Q: What is the target, and where is its site?

A: It is an allene oxide cyclase barrel-like domain-containing protein from Actinomycetes. The modelled site is mostly loops, with some strand and helix.

Q: Here is the target: MLELRMIEKTTKIHMNMEVDPRHVPVGWVALYFDDLYDESGTELIGKAYGVNHAIGERKSDGHMIQYVTEQFHLEDGSLCAEGPMDRQAVIAQEWVQIPVKGTAGIYLGMSGLWSWRLIDLTDPLIPLVSNIKLGP

And the starting antibody Fv: VH: QVQLQESGPGLVKPSETLSLTCAVSGYSISSDNKWGWIRQPPGKGLEWIGSISYSGSTYYNPSLKSRVTISVDTSKNQFSLKLSSVTAADTAVYYCAGLASLRHAFFNWGQGTLVTVSS VL: QSVLTQPPSVSAAPGQKVTISCSGSSSKIGDLEISWYQQLPGTAPKKLIYDNSRRASGIPDRFSGSKSGTSATLGITGLQTGDEADYYCGTEDDKGLWVFGGGTKLEIK

Backbone model:
Amino acid sequence: MLELRMIEKTTKIHMNMEVDPRHVPVGWVALYFDDLYDESGTELIGKAYGVNHAIGERKSDGHMIQYVTEQFHLEDGSLCAEGPMDRQAVIAQEWVQIPVKGTAGIYLGMSGLWSWRLIDLTDPLIPLVSNIKLGP
Amino acid sequence: QVQLQESGPGLVKPSETLSLTCAVSGYSISSDNKWGWIRQPPGKGLEWIGSISYSGSTYYNPSLKSRVTISVDTSKNQFSLKLSSVTAADTAVYYCAGLASLRHAFFNWGQGTLVTVSS
Amino acid sequence: QSVLTQPPSVSAAPGQKVTISCSGSSSKIGDLEISWYQQLPGTAPKKLIYDNSRRASGIPDRFSGSKSGTSATLGITGLQTGDEADYYCGTEDDKGLWVFGGGTKLEIK
């Protein structure tokens, strides 16, 4: 069992359309680039990049469902997470859980869960707590 | 770190145009959010003047709207304020600030610059 | 345009607690997100609270915010002399127009 505890901060984001970020439409896409820091948020330990795609409203509550793909690049290997997420939970700063697998280095052959939440939605660098728990 | 810094003349004559520029570092003003001007007369409270979005849309305080122009220069990563036909009532500390559109809150402020309207 | 009303001043001794109210002149404040700003003497304002009750990063938990009906409240416990400042509430309406409260001066005796 292996655990990574990180802070992510967005250095660059590109969107395919101008939106009200609280009410994004189906087809909205954001491509983003993050720096990965240790748990203290001070030491740069890697980089990540990913895509968010607004795919449709959930019938039960009308919440926008996004599909995320994020790749993590660390000194000792790489991982890839992807899955659906509830945008309303994201912007409410709730914990979000996404499946993840190791794709290179010491993580190869491992799988688990990427758990994250936003820390401060008024920070333009969009900081988030990012925890990955892996097993064989 | 995102930083904002005001610049411009500290003294403006009555009836002329007050002109200020805010330089933003550590964040692209065309990427997201809104960028705003707030003023504070000596000993008084904060008054929002107006804002401009990353896409160029402008929002002005209705009490000032006829005299205010806010614009952006994306190549310099700067935005600016022009306030025409000033009087002594426009003497204030002027702040620039970033406004987080996702949560309707100002996230960073410049240090402020005093502008005095006097003959 | 909406008006946000704050008491002009409040005071308390070190270690005590205070609350600062922010009342809207229209029912629209019930639907709007309220944020709070601290302005220490001679400095620019800084964010404290957003979305009615969420602390900005780096703000200690003795600062709290709440909203009920058309009124928002900033709470400060364990008062320290460094908390002596002006406090402003603010909100952005659904048309992108911003308003600040009149400000509250906190005096620590």

How should I read the mutants?

A: HC and LC mark the binder's heavy and light chains, each numbered sequentially. Every structure and outcome here comes from a computational model, with nothing measured in an assay.

Q: What does LC Y50R do?

A: It is predicted to be harmful. The model cannot place the antibody reliably with either side chain at this framework position, so contacts offer no explanation.

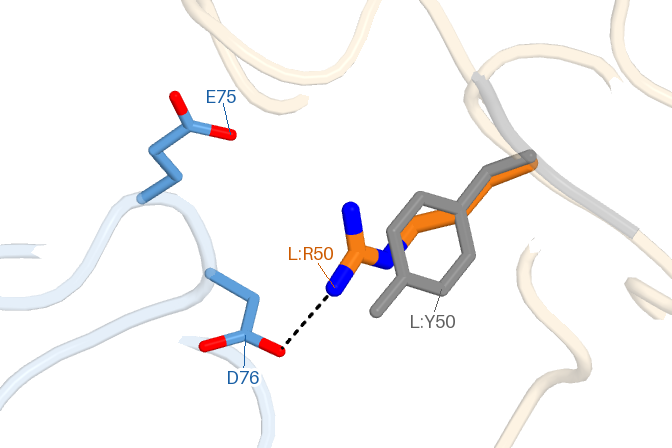
LC Y50R near target E75 and D76, with the old binder overlaid on the new pose, the old side chain gray, the new orange and target residues blue. Here and below, any dashes link polar atoms that lie close in one sampled model; only those that persist from model to model count as bonds in the text.

Q: And HC S57R?

A: This mutant is more likely to bind, by the model, and becomes the best design so far. A credible pose emerges, with HC R57 in CDR-H2 grazing target E18. Opposite charges may help, though the contact is light.

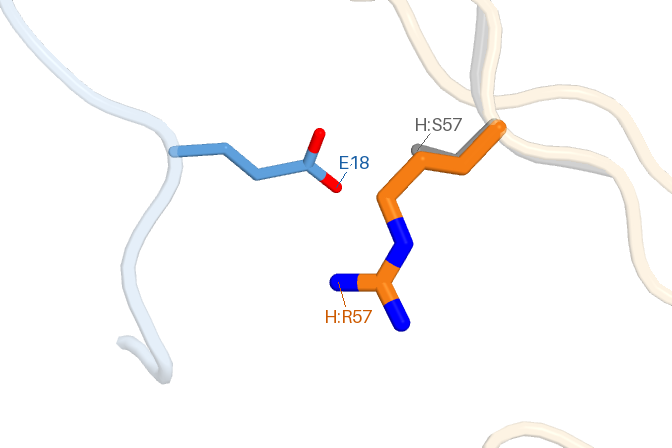
HC S57R beside target E18, with the old binder overlaid on the new pose.

Q: What about HC D32R?

A: Predicted affinity is lower, so it is dropped. HC D32 in CDR-H1 rests against target M15, and with arginine the pose becomes uncertain. Its length or reversed charge could be responsible.

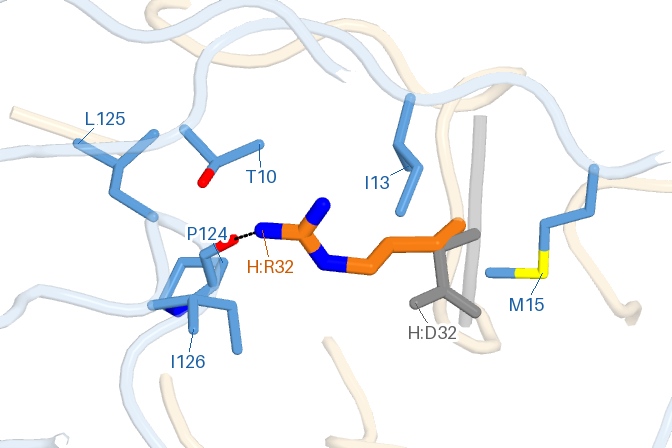
HC D32R with target I13, M15 and P124.

Q: How does LC S57T fare?

A: It is predicted to be harmless, but brings no gain and is not kept. A faint contact between CDR-L2 and target D120 becomes a hydrogen bond, which apparently adds little.

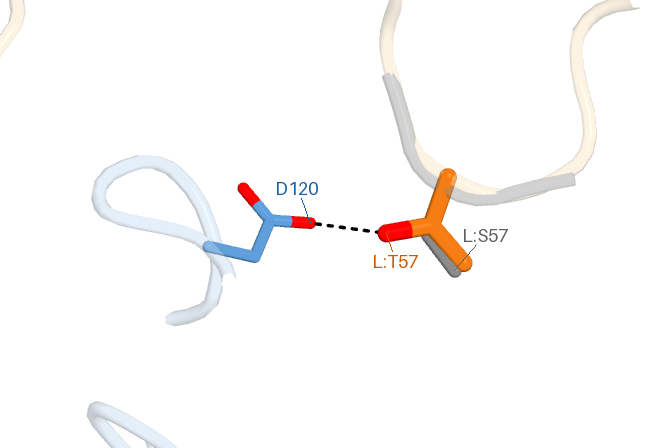
LC S57T beside target D120.

Q: And HC F107L + LC S57T?

A: The pair is predicted to destabilize the complex greatly and is discarded. HC F107 in CDR-H3 lies against target T122 and P124, whereas the mutant has no dependable pose. Since LC S57T alone is neutral, losing the broad aromatic ring is the likely cause.

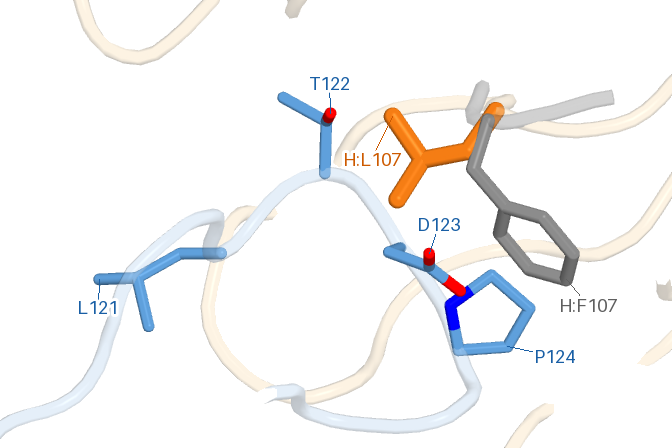
HC F107L with target T122 and P124.

Q: What happens with HC R103M?

A: Predicted affinity is much higher, and the mutation joins HC S57R. The CDR-H3 arginine hydrogen-bonds to the backbone of target I91 and leans on L121. Methionine gives up that bond but nestles against target R22, L121 and T122. A flexible, uncharged chain probably suits this partly nonpolar patch with its positive residue. Elsewhere, HC R57 gains a salt bridge to target E18, while HC S101 and L102 settle against target P21 and R22, respectively.

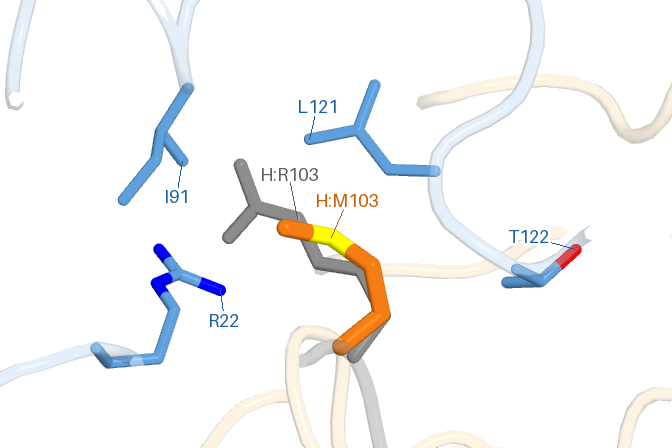
HC R103M among target R22, I91, L121 and T122.

Q: And HC A100H?

A: This is expected to be a much weaker binder, so alanine stays. Both side chains contact target T122, but the surroundings shift: HC S31 and D32 lose contacts with target I13, even as LC Y50 gains target Q93 and D120. The larger ring may push the interface out of register.

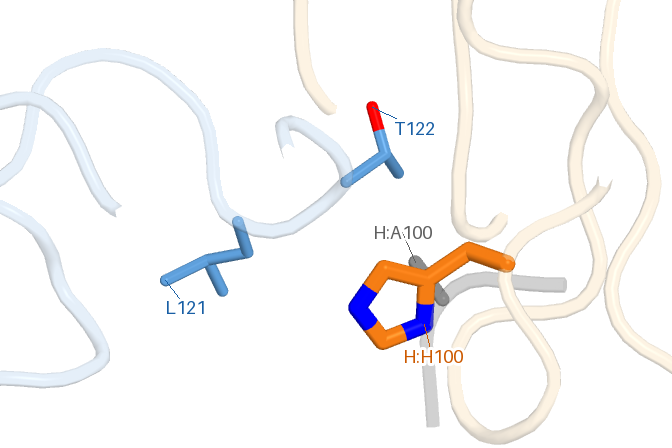
HC A100H beside target L121 and T122.

Q: What of HC S31T + LC D51A?

A: Together they are predicted to be very harmful, and neither is kept. HC T31 sits against target K12 and I13 but lacks serine's hydrogen bond to the I13 backbone. LC A51 loses aspartate's salt bridge to target R22, and the bridge from HC R57 to target E18 also goes. Either mutation could be responsible.

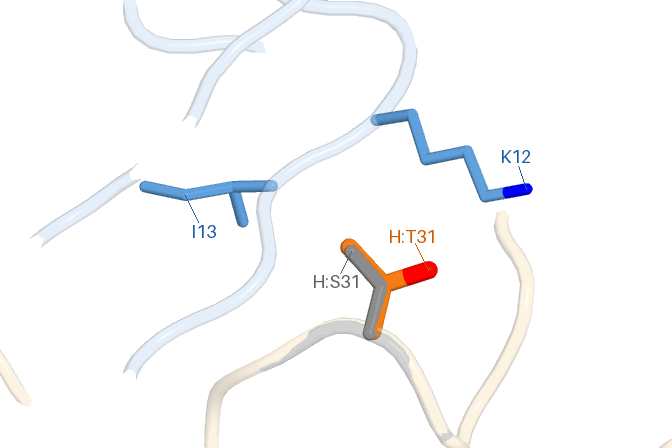
HC S31T beside target K12 and I13.

Q: And LC D51V by itself?

A: By the model, it is far less likely to bind, so aspartate stays. Valine cannot form the salt bridge to target R22, and no clear pose remains. Both nonpolar replacements accompany large losses, suggesting that negative charge matters here.

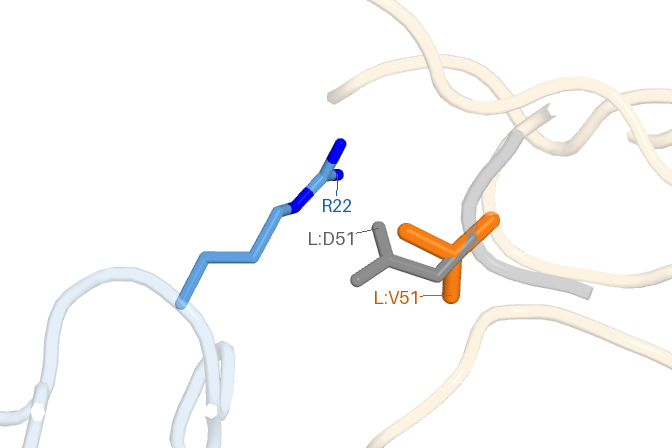
LC D51V beside target R22.

Q: What does HC S101I do?

A: Predicted affinity is far lower, and it is rejected. Serine fits against target P21, while isoleucine only brushes that residue, I13, M15 and I126. CDR-H1 gains contacts, but HC L102 loses target P21 and R22, so the added bulk probably displaces CDR-H3.

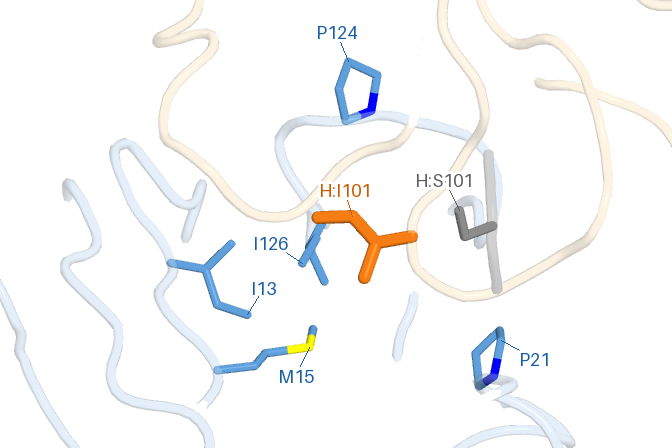
HC S101I among target I13, M15, P21 and I126.

Q: How about HC Y27N?

A: It is predicted to destabilize the complex severely and is left behind. The CDR-H1 tyrosine presses against target P124, whereas asparagine just skims target T11 and P124. Despite new contacts elsewhere, HC S31 and R57 lose their bonds to target I13 and E18. Aromatic rings pair well with proline, which may explain the preference.

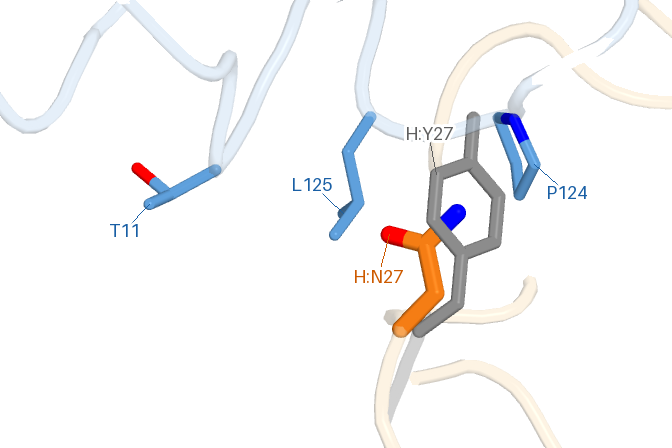
HC Y27N with target T11, P124 and L125.

Q: And HC L102I + HC A105V?

A: This mutant is expected to be a much stronger binder and becomes the best design so far. HC I102 keeps leucine's contacts with target P21, R22, I91 and L121. HC V105 sits snugly on target T122, which alanine hardly reaches. Better nonpolar fit may outweigh the losses, including a salt bridge from LC K47 to target D120, but neither mutation can be credited alone.

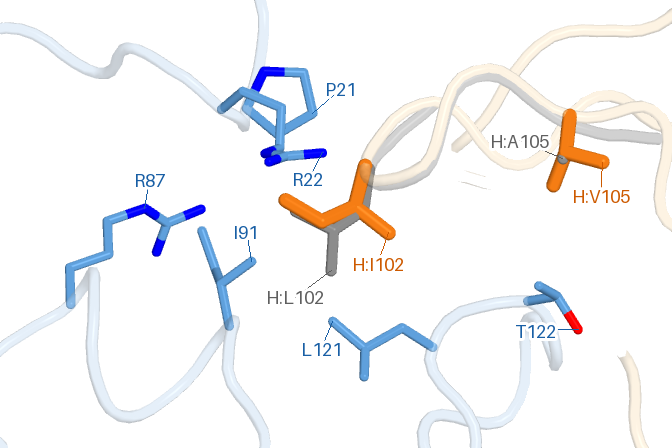
HC L102I + HC A105V among target P21, R22, I91, L121 and T122.

Q: What about HC D32S?

A: Predicted affinity is essentially unchanged, and aspartate stays. Serine makes lighter contact with target I13 and M15, and HC M103 loses its packing against target R22. Negative charge seems dispensable at this position.

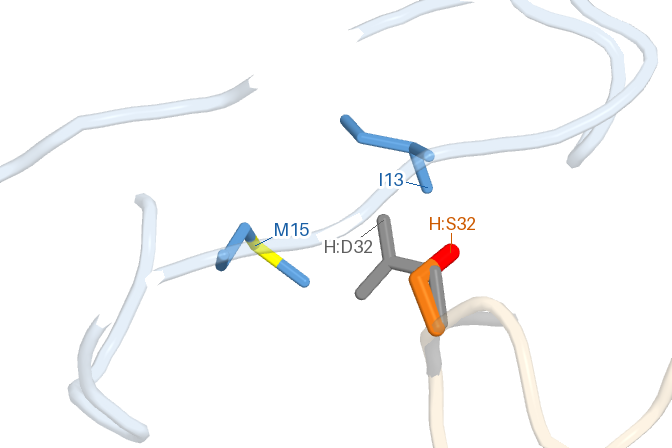
HC D32S beside target I13 and M15.

Q: And LC R54L?

A: It is predicted to be harmful and is not adopted. Although close to the like-charged target R22, LC R54 hydrogen-bonds to target Q93 and the I91 backbone. Leucine makes no lasting contact, so those bonds seem worth more than any relief from repulsion.

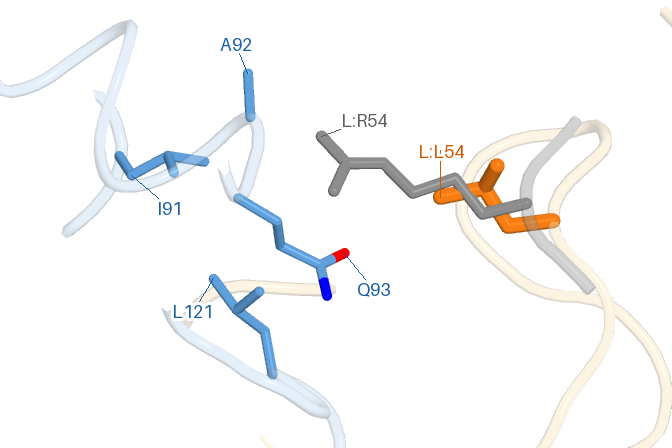
LC R54L with target I91 and Q93.

Q: How does HC Y27L + HC Y59V fare?

A: Binding is much less likely, by the model, and both tyrosines stay. HC L27 retains target P124 but loses L125, and HC V59 gives up a marginal contact with target E18. HC S31 also loses its hydrogen bond, and HC Y54 its packing against target M15. This fits a preference for a ring at HC position 27, though the two effects cannot be separated.

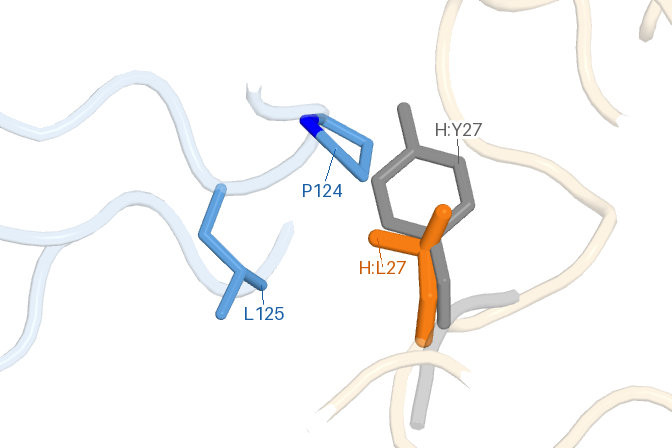
HC Y27L beside target P124 and L125.

Q: Which design is best overall?

A: The one carrying HC S57R + HC L102I + HC R103M + HC A105V. It has a confidently modelled interface and far higher predicted affinity than the start.

Its sequence is: VH: QVQLQESGPGLVKPSETLSLTCAVSGYSISSDNKWGWIRQPPGKGLEWIGSISYSGRTYYNPSLKSRVTISVDTSKNQFSLKLSSVTAADTAVYYCAGLASIMHVFFNWGQGTLVTVSS VL: QSVLTQPPSVSAAPGQKVTISCSGSSSKIGDLEISWYQQLPGTAPKKLIYDNSRRASGIPDRFSGSKSGTSATLGITGLQTGDEADYYCGTEDDKGLWVFGGGTKLEIK

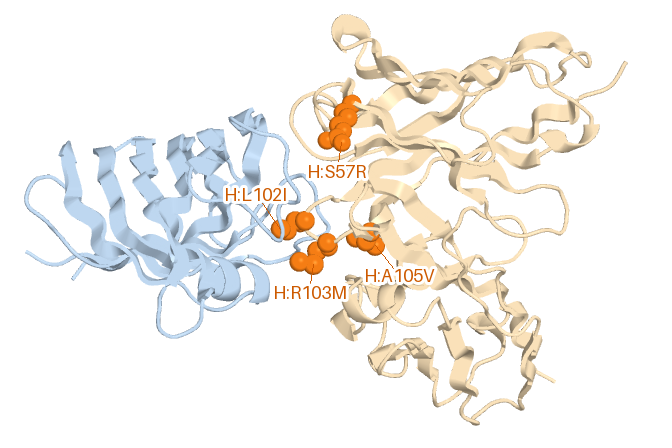
The final complex, with the target pale blue, the binder pale orange and side chains that differ from the start as orange spheres.

Q: What does this target want from a binder?

A: The predictions favor a nonpolar CDR-H3, with HC I102, M103 and V105 covering target P21, R22, I91, L121 and T122, and aromatic HC Y27 and F107 against target P124.

They also favor polar partners around that core: acidic LC D51 for target R22, and hydrogen bonds from LC R54 to target I91 and Q93 and from HC S31 to target I13. HC S53 and S55 bond to target E18, and HC H104 to target D20, though no mutant tests them. HC R57 is predicted to help early, but is not among the final design's main contacts.

The predictions argue against bulk at HC A100 and S101, arginine at HC positions 32 and 103, removing either ring beside target P124, and nonpolar replacements for LC D51 or R54.